Engineer: The target is a cupin domain-containing protein: MPASPGRCQVVDFATIPGVPCPCGLARRAFSDVDEFPGTIHVTEISATAQRHYHRRLTETYYILECAPHATIQLDDEEVSLRPGVCVVIPPGVRHRAVGKMKVLIVVFPKFDPEDEWFD

The starting design is a 73-residue minibinder: DPERLSRFNRVAARIIYAMAENRDLTAEETRALIREAVEGAFPGMSDAEFLAEFRELYPEAYEELGLDAFLEQ

The predicted pose of the binder on its target:
Amino acid sequence: MPASPGRCQVVDFATIPGVPCPCGLARRAFSDVDEFPGTIHVTEISATAQRHYHRRLTETYYILECAPHATIQLDDEEVSLRPGVCVVIPPGVRHRAVGKMKVLIVVFPKFDPEDEWFD
Amino acid sequence: DPERLSRFNRVAARIIYAMAENRDLTAEETRALIREAVEGAFPGMSDAEFLAEFRELYPEAYEELGLDAFLEQ
Repeated sequence: MPASPGRCQVVDFATIPGVPCPCGLARRAFSDVDEFPGTIHVTEISATAQRHYHRRLTETYYILECAPHATIQLDDEEVSLRPGVCVVIPPGVRHRAVGKMKVLIVVFPKFDPEDEWFD
Repeated sequence: DPERLSRFNRVAARIIYAMAENRDLTAEETRALIREAVEGAFPGMSDAEFLAEFRELYPEAYEELGLDAFLEQ
């Protein structure tokens, strides 16, 4: 890490290429930073998201932008979204984003694509 | 059938993540990835059948990953 400012890692998400994910397009940071126990994502979610859950991961969504009437389904509940809404989604919770949105997702422990399960 | 859909979604997610992680796969490596994943979960299902249903459920990922190239020709 030749340009790292001391012991801190700095990332501009605008420079991270988006990659396909089941929900849309994801930008992921800090996967290779061992001192950080998780990963940080900025994900653009399409209207085609499928309901899923994780067995080990906890995801925290912070809504950056969303379409009118966007919601998140959480088990048997549906929560209306607007920018600034924050949701902690522990393992086992079935969840589905409904509507287009841009979400900051904090994932602990580090993101593992194998930890995506469906009913 | 909810169990079938659950299994389909898991296979689709596996393929999406694998291809997103390695954008340098050759066409032949991609066909092998798809064939291995589908055969493990849906013995007897063709790649074309799988990809048609994939397109219905994950149209954005289908287009972004260029999966039309892997339909039966």

Where do they meet?

Analyst: Mostly at target loops. The binder's first helix lies against target P20 to P22 and the stretch from F111 to D119. Its fourth helix and the loop before it reach P20, P22, S46, T48 and Q50. All structures here, and all verdicts on whether binding rises, falls or holds, are computed rather than measured.

Engineer: What do R23K and Y58F do to the starting design?

Analyst: Together they are predicted to be neutral. Both are binder loop positions. F58 rests on target P22 and Q50 as the tyrosine does, suggesting the hydroxyl is dispensable. R23 only grazes target P20, and K23 grazes P17 and V19. Binder S6 loses its packing on target F118. The starting design remains the running best.

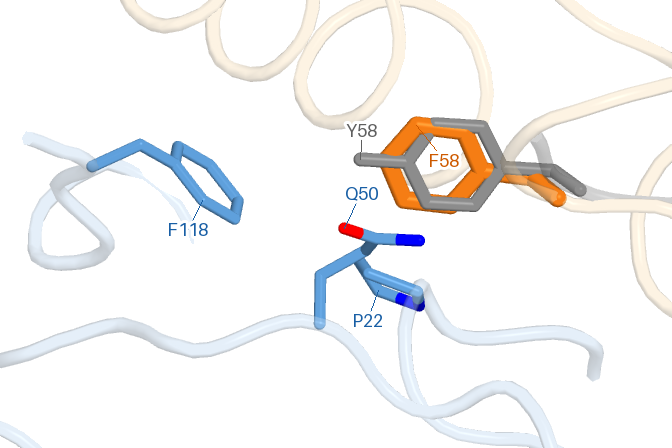
Y58F near target P22, Q50 and F118, with the old side chain gray, the new one orange and target residues blue. Each close-up shows one of several predicted models, with close polar atoms joined by dashes; the text follows the consensus of the predictions, so the two can differ.

Engineer: And N9L with P59D?

Analyst: That design is predicted to bind far worse, with no reliable placement on the target. In the running best, N9 in helix 1 touches target F118 and P59 in helix 4 touches T48. Leucine removes a polar amide, while aspartate swaps a rigid ring for a charge. Either could be responsible.

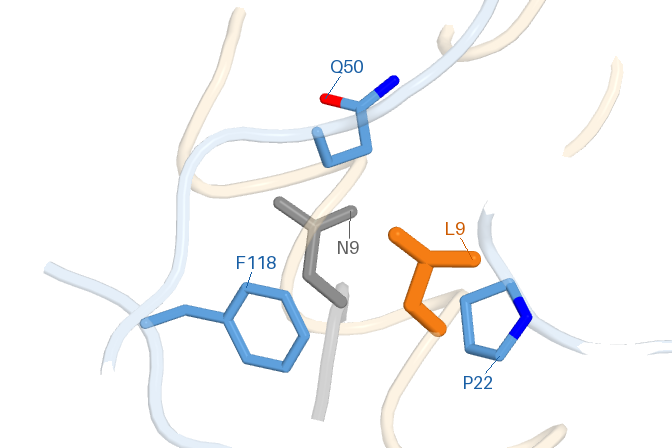
N9L overlaid on the earlier pose, near target P22, Q50 and F118.

Engineer: How about S6M and E64F?

Analyst: They are predicted to be strongly deleterious, and the binding mode becomes uncertain. Binder S6, in helix 1, hydrogen-bonds to the backbone of target F118, which methionine's side chain cannot do. E64, in helix 4, leans on target P20. An aromatic ring can suit proline, but may be too bulky here.

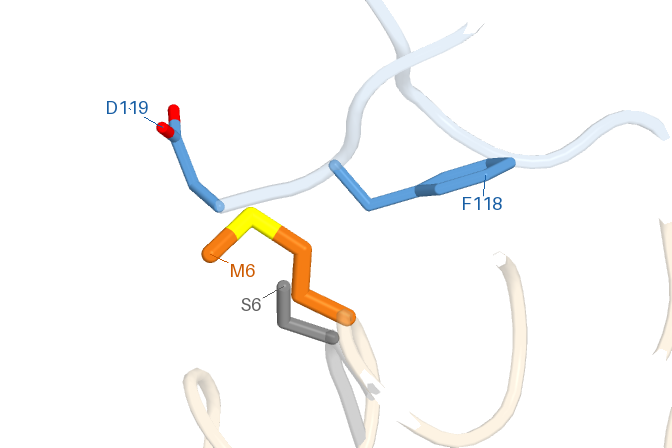
S6M overlaid on the earlier pose, beside target F118 and D119.

Engineer: What happens with R10I and L65R?

Analyst: The design is predicted to bind much worse and finds no convincing pose. Binder R10, in helix 1, forms a salt bridge with target E114, hydrogen-bonds to the backbone of E114 and E116, and lies against W117 and F118. Isoleucine offers none of that polar chemistry. Meanwhile, L65R puts a charge where a helix 4 leucine covers target P20. Both losses could matter.

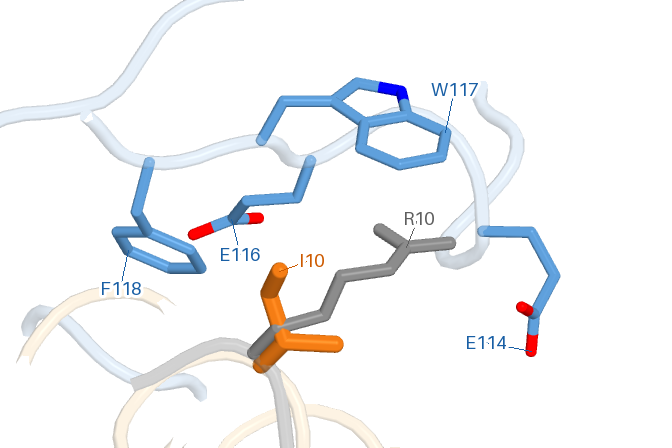
R10I overlaid on the earlier pose, with target E114, E116, W117 and F118.

Engineer: What about L33E and E64M?

Analyst: These are predicted to be highly deleterious, leaving no trustworthy complex. Binder L33, in helix 2, has no lasting contact with the target, so a charge there might act through the binder's own fold. Methionine removes the charge beside target P20. The contacts don't settle the cause.

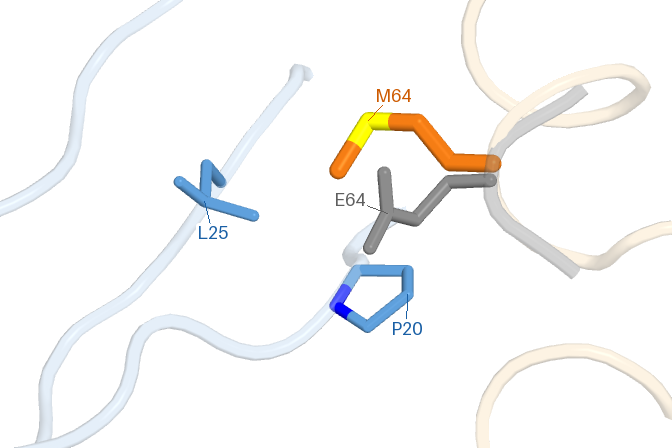
E64M overlaid on the earlier pose, near target P20 and L25.

Engineer: And Y17M with E64I?

Analyst: The pair is predicted to bind far worse, without a dependable pose. Binder Y17, in helix 1, sets its ring against target P22, F111 and P113 and hydrogen-bonds to E116. Methionine has neither ring nor hydroxyl. That is a plausible cause, but isoleucine also brings a branched, nonpolar side chain to position 64.

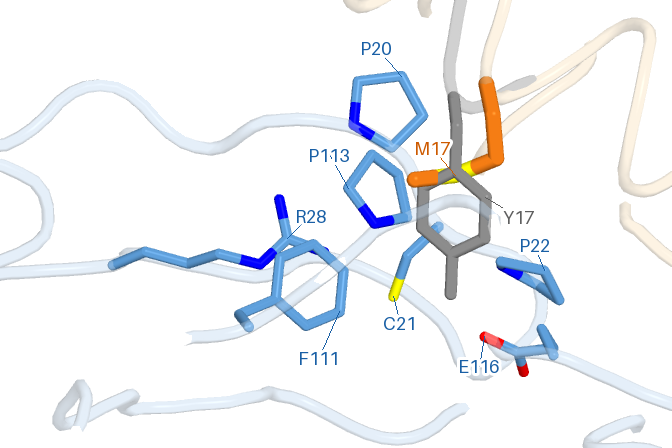
Y17M amid target P20, C21, P22, R28, F111, P113 and E116.

Engineer: What comes of S6W and I16Y?

Analyst: This design is predicted to bind worse, and it docks differently. In helix 1, W6 gives up serine's backbone hydrogen bond and spreads over target P22, C23, A47 to Q50 and F118. Binder I16 fits against target P20, C21 and P22, whereas Y16 meets V19 and P20. The large rings may not fit the original arrangement, and tryptophan's broad contact doesn't rescue the design.

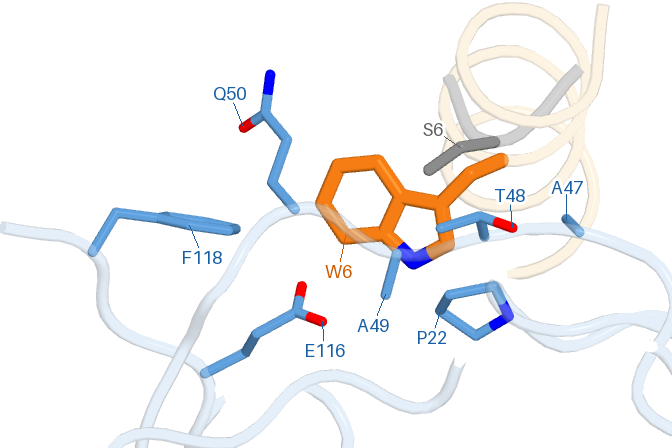
S6W with the old binder laid onto the new pose, near target P22, A47 to Q50, E116 and F118.

Engineer: How do A13S and A61P fare?

Analyst: They are predicted to leave binding about the same. In helix 1, S13 keeps alanine's contact with target F118 and adds a hydrogen bond to E116. In helix 4, A61 skims target C21, while P61 rests on P22. Binder R14 also gains a salt bridge to target E114. The new polar bonds may merely repay the cost of displacing water. The running best is unchanged.

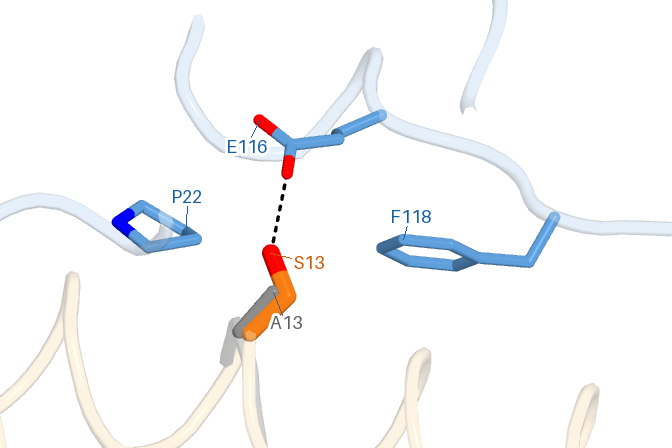
A13S beside target P22, E116 and F118.

Engineer: What about R10K and I16M?

Analyst: They are predicted to be severely deleterious, with the binder's position unresolved. Lysine keeps the positive charge but lacks arginine's flat guanidinium group, which can bond to target E114 and the neighboring backbone at once. Methionine is more flexible than the isoleucine against target P20 to P22. Charge alone may not suffice, though either mutation could be responsible.

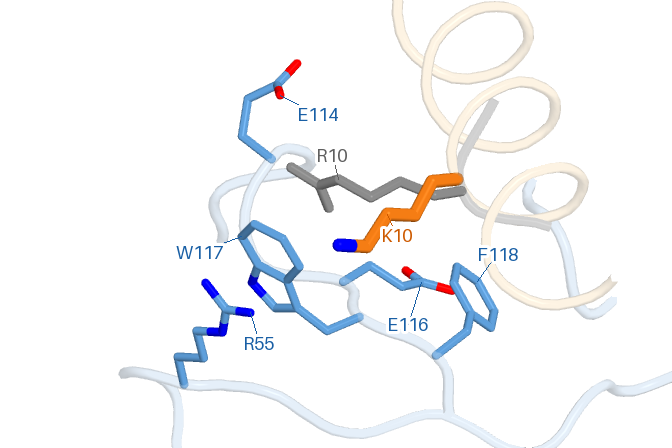
R10K overlaid on the earlier pose, with target R55, E114, E116, W117 and F118.

Engineer: And R10A with E64D?

Analyst: That design is predicted to bind worse. A10 touches only target F118, losing the salt bridge, the backbone hydrogen bonds and the W117 contact. D64 still meets target P20, and binder N9 picks up Q50. The missing arginine network is the likelier explanation, though a pose survives without it.

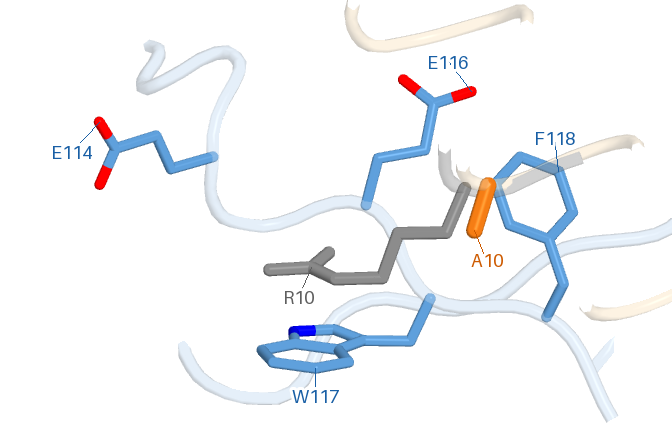
R10A facing target E114, E116, W117 and F118.

Engineer: What do Y58L and L65P give?

Analyst: A design predicted to bind far worse, with no credible docking. Leucine removes the flat ring that binder Y58 lays on target P22 and Q50. Proline replaces the leucine on target P20 and may also kink helix 4, since it lacks a backbone hydrogen-bond donor.

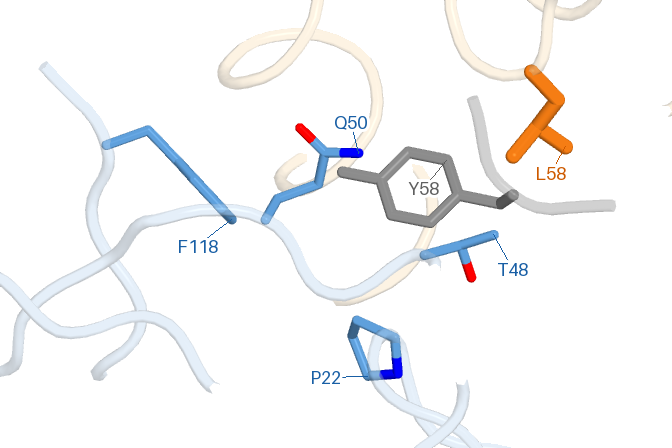
Y58L overlaid on the earlier pose, near target P22, T48, Q50 and F118.

Engineer: How about Y17S and Y58F?

Analyst: They are predicted to be strongly deleterious, and no pose is well supported. Y58F is tolerated alongside R23K, so suspicion falls on Y17S. Serine keeps a hydroxyl but is probably too short to reach target E116 or fill the space by P22, F111 and P113.

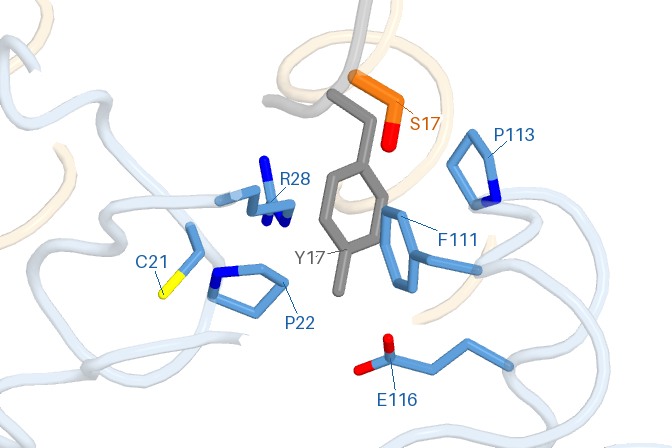
Y17S overlaid on the earlier pose, amid target C21, P22, R28, F111, P113 and E116.

Engineer: What about N9L with A13V?

Analyst: This design is predicted to bind better and becomes the running best. Both original residues touch only target F118. Now L9 also reaches Q50, and V13 also reaches P22 and E116. Larger nonpolar side chains plausibly fill the space around the F118 ring. Binder E60 gains target A47, while S6 loses its backbone hydrogen bond and D119 contact, and I16 loses P20. Given N9L's poor showing with P59D, its effect may depend on the accompanying mutation.

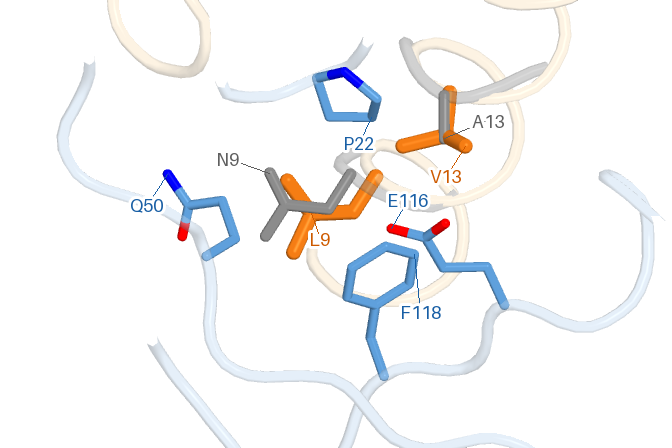
A13V and N9L beside target P22, Q50, E116 and F118.

Engineer: On that background, what do R23S and Y58R do?

Analyst: They are predicted to make binding much worse. Binder R23 lies on target P20 in the running best, but S23 makes no lasting contact. R58 only brushes target P22 and Q50, where tyrosine sits firmly. Binder E60 loses its packing on target S46, and new hydrogen bonds from S6 to the F118 and D119 backbone don't compensate. Lost cover over the prolines may be the cost.

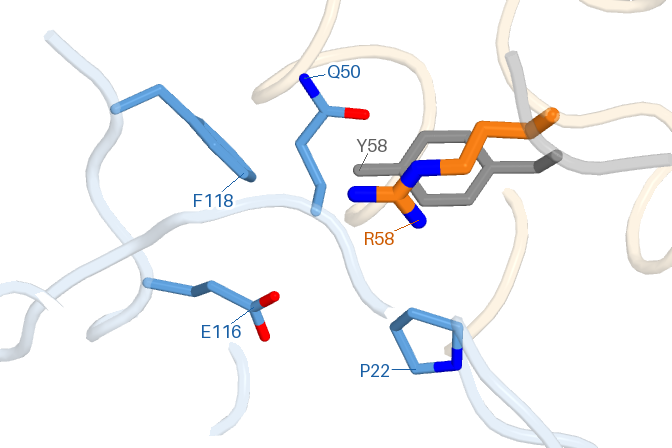
Y58R near target P22, Q50, E116 and F118.

Engineer: And S6T with V13A?

Analyst: The design is predicted to bind far worse, with its placement in doubt. Alanine gives up the bulk that valine sets between target P22, E116 and F118, while threonine adds a branch beside F118. As in the P59D design, L9 is paired with A13, so leucine may need valine a helical turn away. S6T could also contribute.

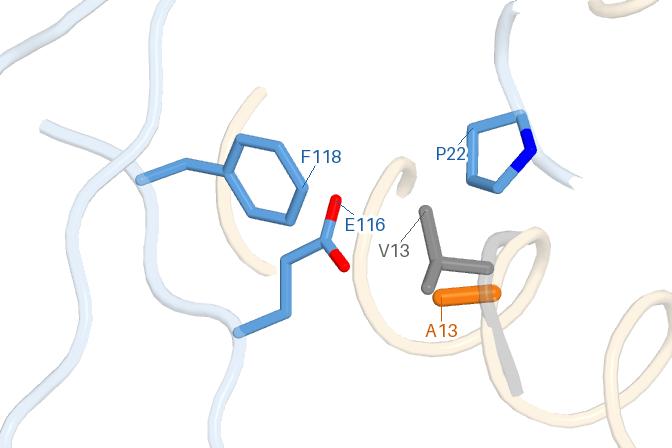
V13A overlaid on the earlier pose, near target P22, E116 and F118.

Engineer: What happens with P59G and E60Q?

Analyst: They are predicted to be beneficial, and this design takes over as the running best. Both lie early in helix 4. Neither P59 nor G59 steadily touches the target here. Q60 keeps glutamate's hydrogen bond to target S46 but loses the packing on S46 and A47 and the bond to A47's backbone. The contacts don't explain the gain. Removing a charge or freeing the backbone might help.

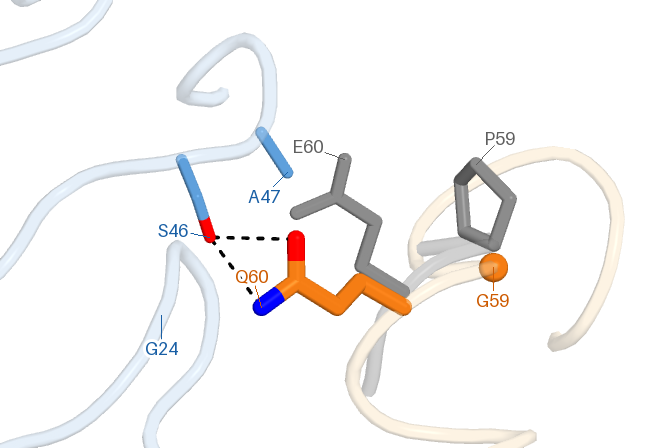
E60Q and P59G near target G24, S46 and A47.

Engineer: What about A20G and D24S?

Analyst: They are predicted to be neutral, so neither is kept. Binder A20, in helix 1, nestles against target V19 and P20, which glycine hardly reaches. Loop position 24 makes no stable contact either way. Binder Y17 gains packing on target E116, and Q60 on S46, perhaps offsetting the lost methyl group.

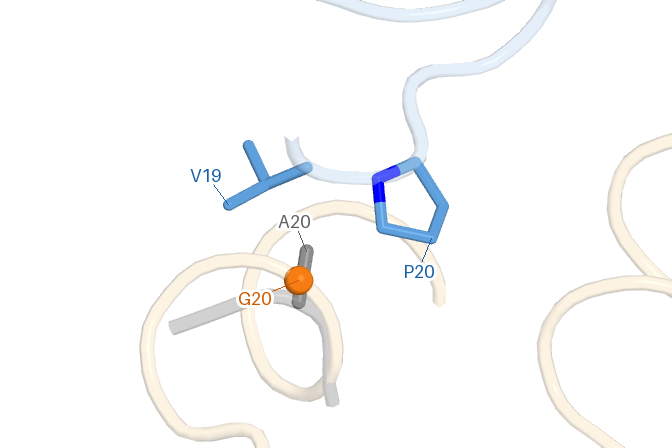
A20G beside target V19 and P20.

Engineer: And R10L with Y58L?

Analyst: That pair is predicted to be highly deleterious, yielding no reliable pose. Leucine cannot reproduce binder R10's polar bonds to target E114 and E116, or Y58's ring against P22 and Q50. This fits earlier results at both positions, without separating their effects.

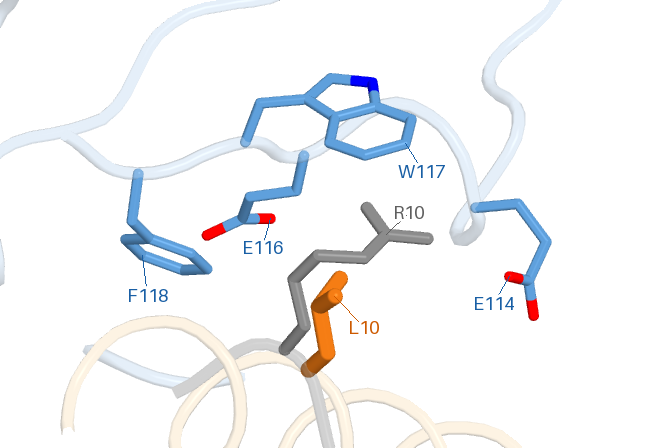
R10L overlaid on the earlier pose, with target E114, E116, W117 and F118.

Engineer: How do L9N and V13S fare?

Analyst: They are predicted to bind worse than the running best. N9 keeps target F118 but loses Q50. S13 touches F118 and hydrogen-bonds to E116 but loses P22. Binder S6 regains its F118 backbone bond, yet R10 loses its salt bridge, and A20 and R23 slip off target V19 and P20 respectively. This suggests nonpolar filling serves the pair better than added hydrogen bonds.

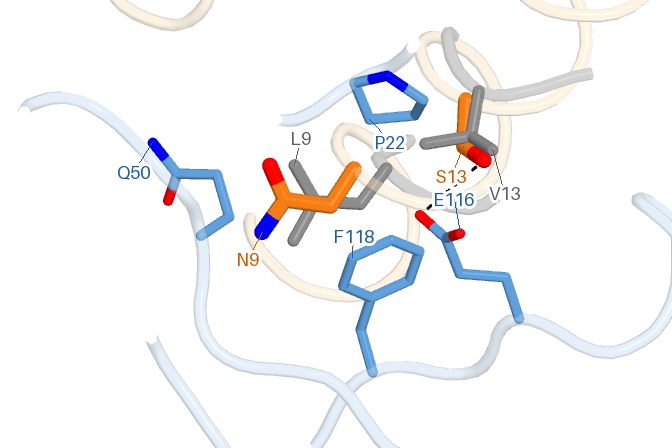
V13S and L9N beside target P22, Q50, E116 and F118.

Engineer: Which design is best overall?

Analyst: The one carrying N9L, A13V, P59G and E60Q. It is predicted to bind better than the start, with a confidently modelled interface.

Its sequence is: DPERLSRFLRVAVRIIYAMAENRDLTAEETRALIREAVEGAFPGMSDAEFLAEFRELYGQAYEELGLDAFLEQ

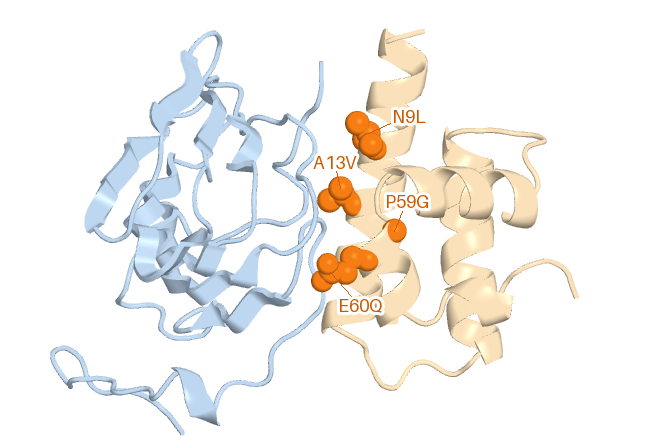
The final complex, with the target pale blue, the binder pale orange and side chains differing from the start as orange spheres.

Engineer: So what does this target want from a binder?

Analyst: The predictions favor a helix that covers target P22 and F118 and bonds to the acidic loop. On the binder, that means arginine at 10 for E114 and the nearby backbone, tyrosine at 17 for the prolines, F111 and E116, and leucine at 9 together with valine at 13 around F118. They also favor an aromatic ring at 58 against P22 and Q50, and glycine at 59 with glutamine at 60 near S46. Binder I16, E64 and L65 are best retained along the target's P20 to P22 loop.

Designs that replace R10 or Y17, remove the ring at 58, enlarge S6, or put nonpolar residues at 64 are all predicted to bind worse. Because the mutations come in pairs, those warnings are firmer for the combinations than for any single residue.